Side-chain preferences of a minibinder against a Nocardiaceae ester cyclase

The binder covers a mixed surface on an ester cyclase from Nocardiaceae: a short polar stretch of strand, a loop bearing proline, glycine and methionine, parts of two helices, and a largely hydrophobic C-terminal tail. The binder is an 81-residue miniprotein that meets this surface with two helices. All structures and outcomes here are computed rather than measured, with each change in predicted binding reflecting how a structure prediction model rates the variant's interface.

Target sequence: MADFSLTSLLHPTSLPSDSPRPPNDTTEHHFERVIMPNNPETEAVVRGYLAAAAKGDLEGIWKFYSDDIVYEDTCVHQVYHGLQETKDFYVKTMGGLDVHWEVDDIIATDEGFGVGGFMAGRHIHDLPGMPASNKTFKVACASMATVRDGKIVRNRDFWSNADLLSQLGFLH

Starting binder sequence: DELEEVEREIEELDRSLGDFYKDYFELDKRIDRIAEEGGPELAEELREEKEQLYRERFEEIVREYAPLLRRRRRERRRRRR

Here is the predicted structure of the unmutated complex.
């Protein structure tokens, strides 16, 4: 399985080579292939999912998860299997941070989506070992997901644990 | 080499923090069952002990991050030369 880095998700796709342009009757298809529009069905899934998250609508979020979802938090090397484990993780972590995405980029294909931008929020509830600091944060983040039948079947989050802890005042 | 070693140490701290969260939430579930099964005073006492213990463990894990991040930054500069 290929590893995605945060850098590769946040950088523009490379444009075509220096190949000469074809004769004048050539359509713009050559350049349009480099700049592909998002798959509209998948884009609707990711935008609906992120909108539910921004409203704190947990029931709305769960509707986007498959029953056998695999949710990976790569920063702390944890993987959650199945809907119930994923819900438990989300409530007990993201809920204490009141997070939302500030989205820079969405790439949506027939098979899934990638999101790049920032997770921003406020540390409003006690987290394990971390009394609520009421501090705001904004950390660079990416997410990669596989979608099947309108539901997320795998999600991988990429972010910096050290950056978050520093912004919340827990690093010395 | 030194950069690989410091990056390995940071990865171990990340794993420790992940395990810390997992253990915390599992213990929460066990304490909730004790309260439901008629032991609310015991459950409250266990919650207080858990919070104290896990606050101490969190501090231990986090205290190691800052110097490792400084070492990593220093070693990355050396490798670029």
């Amino acid at each position: 399985m290929a590893d995605f880095s945060l850098t590769s998700l946040l950088h523009p796709t490379s444009l075509p080579s220096d190949s000469p342009r074809p004769p004048n009757d050539t359509t713009e298809h050559h350049f349009e292939r480099v700049i592909m529009p998002n798959n509209p069905e998948t884009e609707a899934v990711v935008r609906g999912y992120l909108a539910a998250a921004a409203k704190g609508d947990l029931e709305g979020i769960w509707k986007f998860y498959s029953d056998d979802i695999v949710y990976e938090d790569t920063c702390v090397h944890q993987v959650y299997h199945g809907l119930q484990e994923t819900k438990d993780f989300y409530v007990k972590t993201m809920g204490g941070l009141d997070v939302h995405w500030e989205v820079d980029d969405i790439i949506a294909t027939d098979e899934g989506f990638g999101v790049g931008g920032f997770m921003a929020g406020r540390h409003i509830h006690d987290l394990p070992g971390m009394p609520a600091s009421n501090k705001t944060f904004k950390v660079a983040c990416a997410s990669m997901a596989t979608v099947r039948d309108g539901k997320i079947v795998r999600n991988r989050d990429f972010w910096s644990n050290a950056d978050l802890l520093s912004q919340l005042g827990f690093l010395h | 080499d030194e950069l690989e070693e410091v990056e390995r140490e940071i990865e171990e701290l990340d794993r420790s923090l992940g395990d810390f969260y997992k253990d915390y939430f599992e213990l929460d579930k066990r304490i909730d069952r004790i309260a439901e099964e008629g032991g609310p005073e015991l459950a409250e006492e266990l919650r207080e002990e858990k919070e104290q213990l896990y606050r101490e463990r969190f501090e231990e894990i986090v205290r190691e991050y800052a110097p490792l991040l400084r070492r990593r930054r220093r070693e990355r500069r050396r490798r670029r030369r």

In the starting model, the binder's first helix runs past target H77, Q78, K92 and P128, while its second lies over target M130, L165, F170 and L171. Each variant is made from, and compared with, the best design so far, called the baseline. Edited positions always belong to the binder.

1. The first variant combines E to H at position 11 with D to L at position 19, and it performs on a par with the baseline in silico. Both sites are on the first helix. Binder E11 rests against target H77 and binder D19 hydrogen-bonds to target Q78, whereas the replacements only graze these partners. The pose shifts and binder D14 gains a hydrogen bond to target N161, which may offset the losses. Neither edit is kept.

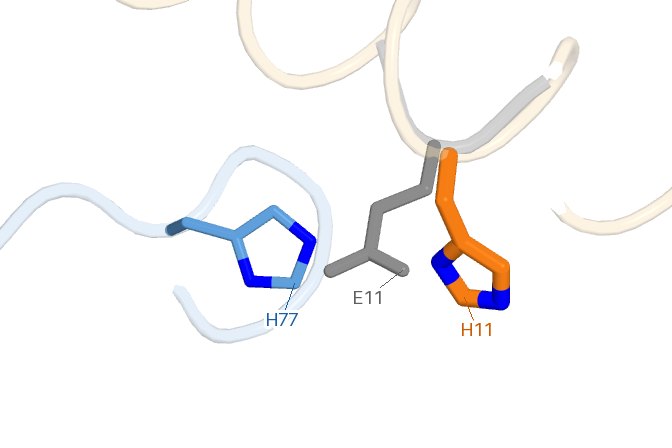
E to H at position 11 is shown beside target H77, with the old side chain in gray, the new one in orange and target residues in blue. The close-ups each come from a single predicted structure, whose polar contacts are dashed; the text goes by what most predictions agree on, which may be fewer bonds.

2. Changing K to H at position 29 makes no appreciable difference in silico. The lysine, on the first helix, forms a salt bridge with target D88; the shorter, mostly neutral histidine makes only glancing contact with target D88 and K92. The hydrogen bond from binder D19 to target Q78 also disappears, so neither polar link seems essential here. The starting design remains the baseline.

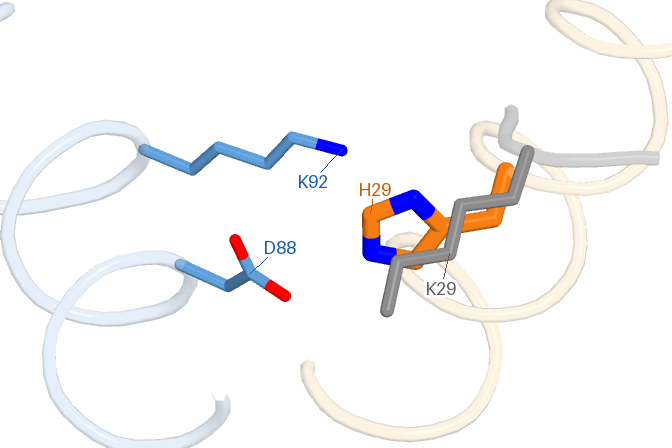
K to H at position 29 is shown with target D88 and K92.

3. With E to D at position 11 and F to H at position 20, the variant outperforms the baseline in silico. The shorter acid stays against target H77 and now hydrogen-bonds to it. Histidine preserves the ring contact that phenylalanine makes with target P128 and adds a hydrogen bond to that residue's backbone. Binder D14 also gains a hydrogen bond to target N161. Adding polar bonds without giving up packing plausibly explains the gain, although the edits cannot be credited separately. Both are carried forward.

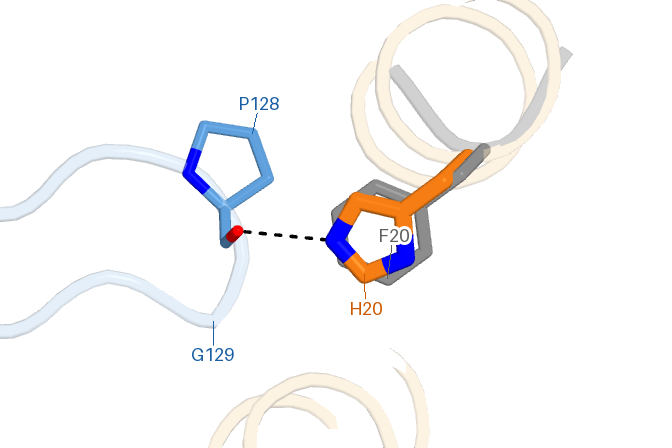
F to H at position 20 is shown with target P128 and G129.

4. The edit Y to L at position 24 underperforms by a wide margin in silico. In the baseline this first-helix tyrosine lies against target P128, and with leucine the model cannot place the binder reliably. Aromatic rings pair well with proline, so the smaller, branched side chain may fail to hold this loop. The tyrosine stays.

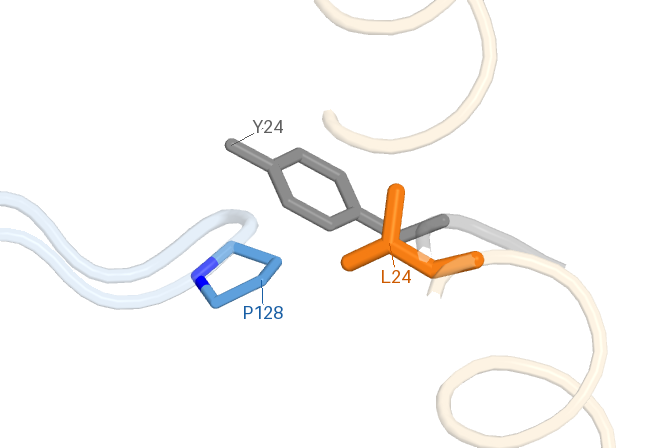
Y to L at position 24 is shown with target P128.

5. A variant carrying G to A at position 18 underperforms in silico. The glycine, on the first helix, lies at the edge of contact with target V76 and Q78. Alanine presses on V76, but binder D11 loses its packing with target H77, and binder D19 its hydrogen bond to target Q78. Even a methyl group appears to hold the helix away from the strand, and the edit is dropped.

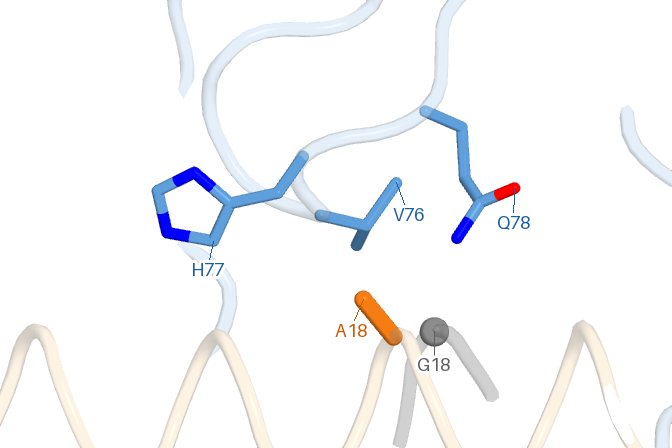
G to A at position 18 is shown with target V76, H77 and Q78.

6. On the second helix, F to E at position 58 underperforms the baseline in silico. Phenylalanine nestles among target G129, M130, L165 and F170, a nonpolar setting where a carboxylate is probably costly to bury. Glutamate instead meets target P128 in a shifted pose, and binder H20 and Y21 lose their hold on that proline. New contacts from binder L17, Y24 and F25 to target V76, K92 and Y80, respectively, evidently do not compensate. The phenylalanine is retained.

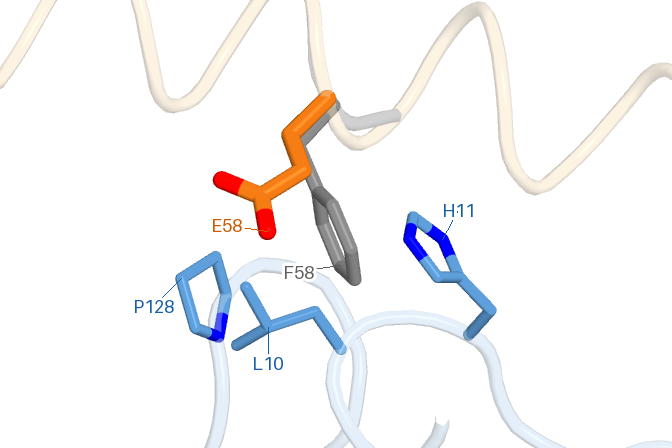
F to E at position 58 is shown with target L10, H11 and P128, with the old binder laid onto the new pose.

7. Pairing K to T at position 22 with F to E at position 25 gives a variant that greatly underperforms in silico. On the baseline's first helix, K22 only brushes target Q78, while F25 lies against target K92, T93 and P128. The variant has no dependable pose. Exchanging a well-packed ring for a charge is the likelier cause, but the pair does not isolate it. Both edits are discarded.

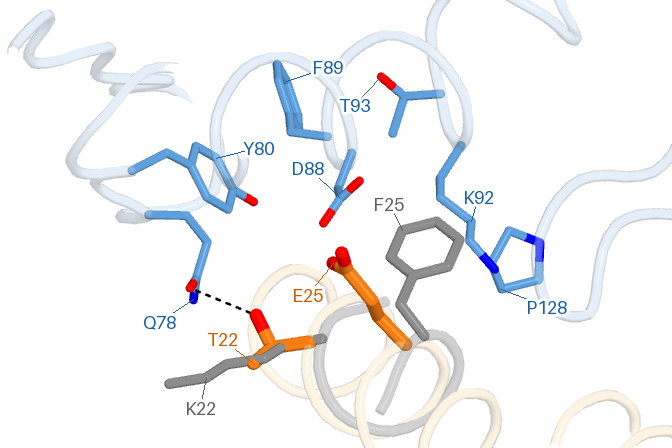
F to E at position 25 and K to T at position 22 are shown with target Q78, Y80, D88, F89, K92, T93 and P128.

8. Together, G to Q at position 18 and Y to Q at position 54 underperform severely in silico. In the baseline, binder G18 has little contact with target V76 and Q78, and Y54, on the second helix, just reaches target G129. No trustworthy arrangement emerges for the variant. The alanine result suggests crowding at position 18, though a contribution from position 54 cannot be excluded. The baseline stands.

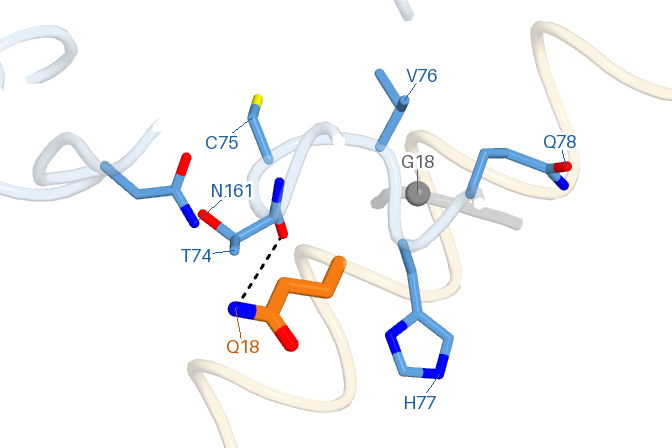
G to Q at position 18 is shown with target T74, C75, V76, H77, Q78 and N161.

9. The variant with G to Y at position 18 and Y to T at position 65 also underperforms heavily in silico. Binder Y65, on the second helix, hydrogen-bonds to target N161 and lies against target L165 and L171, a span that threonine is probably too short to cover. A large ring at position 18 may meanwhile collide with the target strand. The model settles on no reliable complex, so either edit or both may be responsible, and neither is kept.

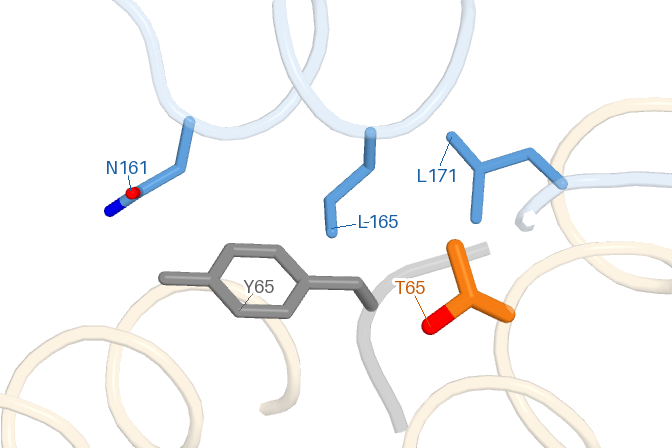
Y to T at position 65 is shown with target N161, L165 and L171.

10. With A to L at position 66, the design markedly underperforms in silico. This second-helix alanine makes only faint contact with H172, the target's last residue, and the leucine variant cannot be positioned with confidence. A bulky nonpolar group may suit this polar chain end poorly, but there are no modelled contacts to confirm it. The baseline is unchanged.

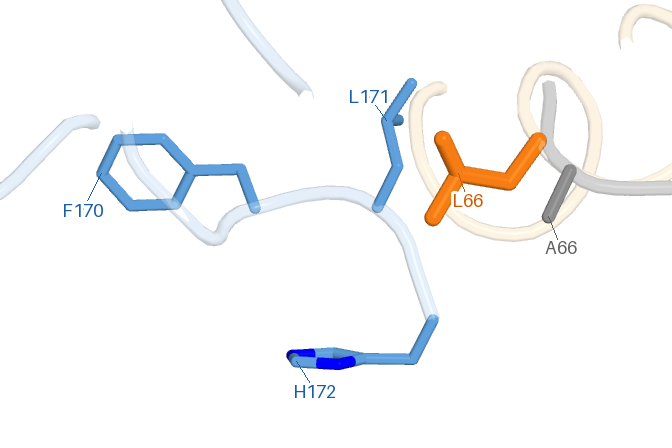
A to L at position 66 is shown with target F170, L171 and H172, with the variant laid onto the earlier design's pose.

11. Combining L to F at position 17 with A to D at position 66 yields a variant that far outperforms the baseline in silico. On the first helix, leucine scarcely reaches target N161 and L165, whereas phenylalanine sits against both and against target M130. Aspartate contacts target L171 and H172 and hydrogen-bonds to the H172 backbone. Elsewhere, binder Y21 takes over contact with target T93 from binder F25, binder V62 gains target F170, and binder D14 loses its bond to target N161. The ring seems to fill spare hydrophobic space while the aspartate secures the tail with a bond that a leucine side chain cannot make. Their separate shares are unknown, and both edits enter the baseline.

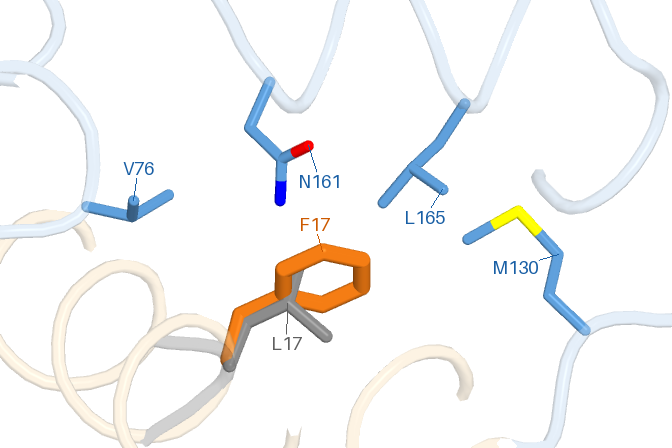
L to F at position 17 is shown with target V76, M130, N161 and L165.

12. The edit Y to A at position 54 outperforms the new baseline in silico. Tyrosine only skims target G129, and alanine is similarly peripheral to target P128 and G129, so the contacts do not explain the gain. The result does indicate that this baseline needs no ring here. Alanine is carried forward.

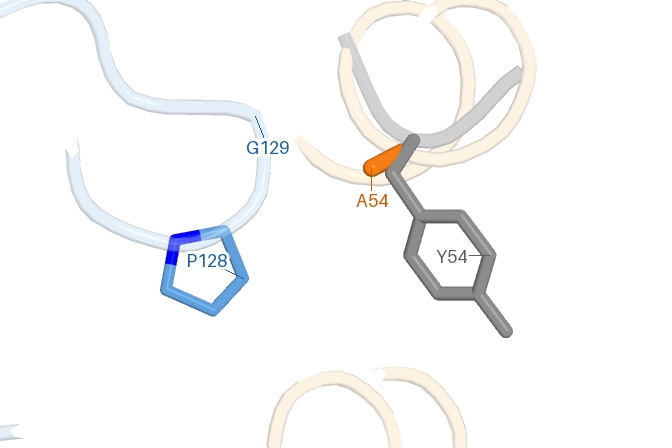
Y to A at position 54 is shown with target P128 and G129.

13. A variant with F to S at position 25 and D to S at position 28 underperforms in silico. Binder F25 lies against target K92 and P128, while serine offers just a hydrogen bond to K92. The pose shifts, and binder D14 loses contact with target C75. Position 28, also on the first helix, has no persistent partner before or after, which points to the missing ring as the probable cause. Neither edit is adopted.

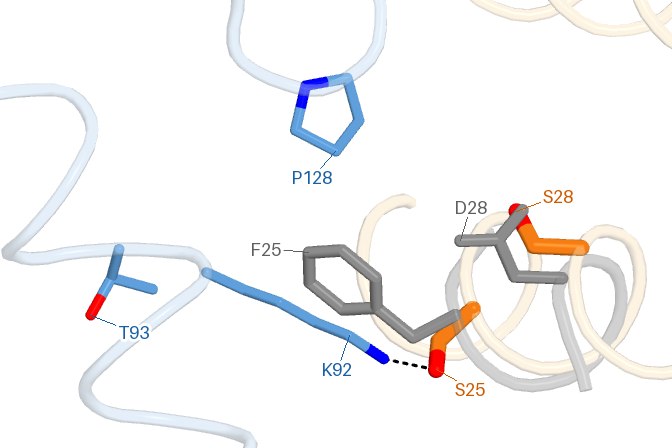
F to S at position 25 and D to S at position 28 are shown with target K92, T93 and P128.

14. Making H to F at position 20 and K to N at position 22 leaves the design level with the baseline in silico. Phenylalanine keeps the contact with target P128 but cannot bond to its backbone. Asparagine stays against target Q78, as the lysine does in this baseline, and adds hydrogen bonds to target Q78 and Y80, while the backbone of binder G18 loses its bond to Q78. These gains and losses may cancel. The baseline is retained.

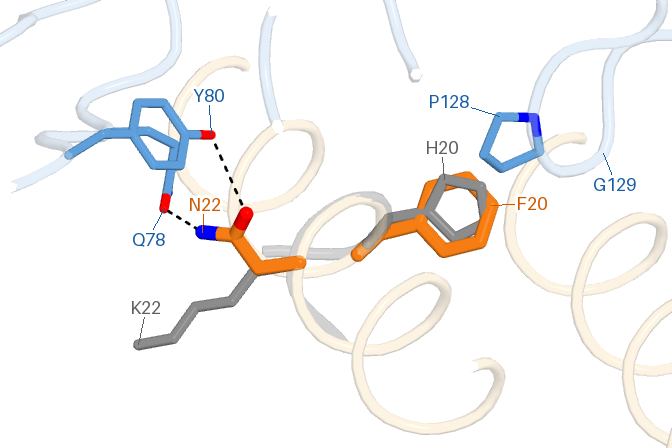
H to F at position 20 and K to N at position 22 are shown with target Q78, Y80, P128 and G129.

15. The pair Y to L at position 21 and Y to F at position 24 roughly matches the baseline in silico. The pose, however, is different. Binder Y21 contacts target T93, P128 and M130, and binder Y24 contacts P128; in the variant, leucine meets target I107, F113, G114 and M144, and phenylalanine meets M144. Because these residues now face another surface, the tie is no evidence that the original site tolerates the edits. Both tyrosines stay.

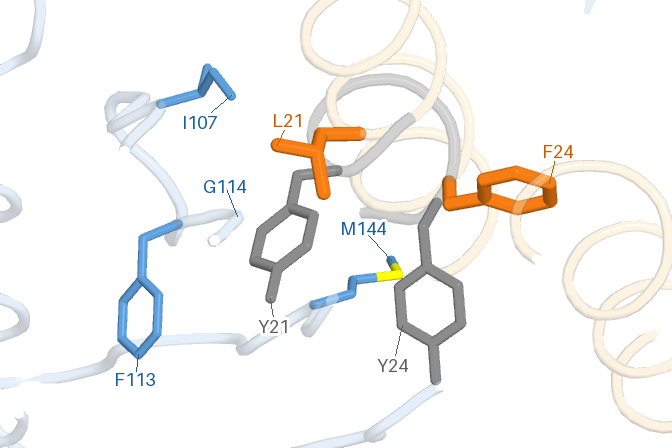
Y to L at position 21 and Y to F at position 24 are shown with target I107, F113, G114 and M144, with the old binder laid onto the new pose.

16. With D to S at position 28 and K to N at position 29, performance in silico is essentially unchanged. Neither position has a steady partner in this baseline, and afterwards the asparagine merely grazes target K92. Both seem to lie outside the working interface, which supports the inference that position 25 accounts for the loss in variant 13. The edits are not kept.

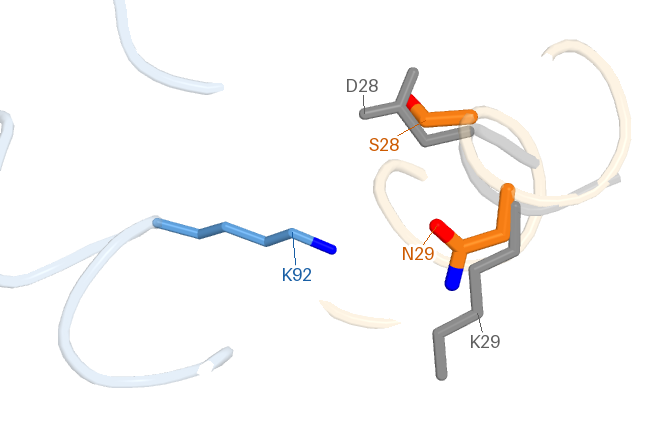
K to N at position 29 and D to S at position 28 are shown with target K92.

The best design overall is variant 12, which far outperforms the start in silico and has a confidently predicted interface. It carries E to D at position 11, L to F at position 17, F to H at position 20, Y to A at position 54 and A to D at position 66.

Final binder sequence: DELEEVEREIDELDRSFGDHYKDYFELDKRIDRIAEEGGPELAEELREEKEQLARERFEEIVREYDPLLRRRRRERRRRRR

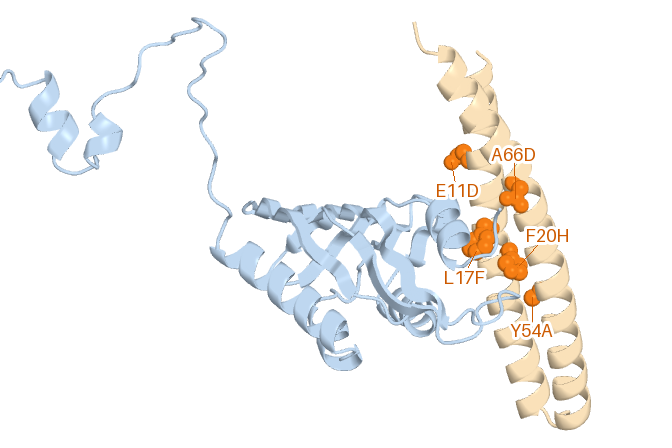
The whole final complex is shown with the target in pale blue, the binder in pale orange and the side chains that differ from the start as orange spheres.

Against this target, the predictions favor an interface built around aromatic side chains. Binder F17, F58 and Y65 cover the hydrophobic patch of target M130, L165, F170 and L171, while the rings of binder H20, Y21, Y24 and F25 gather around target P128. At the edges they favor short side chains that both pack and hydrogen-bond, namely binder D11 at target H77 and binder D66 at target H172, although D11 is tested only alongside H20, and D66 only alongside F17. Position 18 does best as glycine, close to the target strand, and position 54 does better as alanine than as tyrosine. Positions 28 and 29 appear to accept other polar residues. The predictions disfavor added bulk at position 18, leucine at positions 24 and 66, glutamate at position 58 and, on the less direct evidence of paired edits, small polar or acidic replacements for the rings at positions 25 and 65.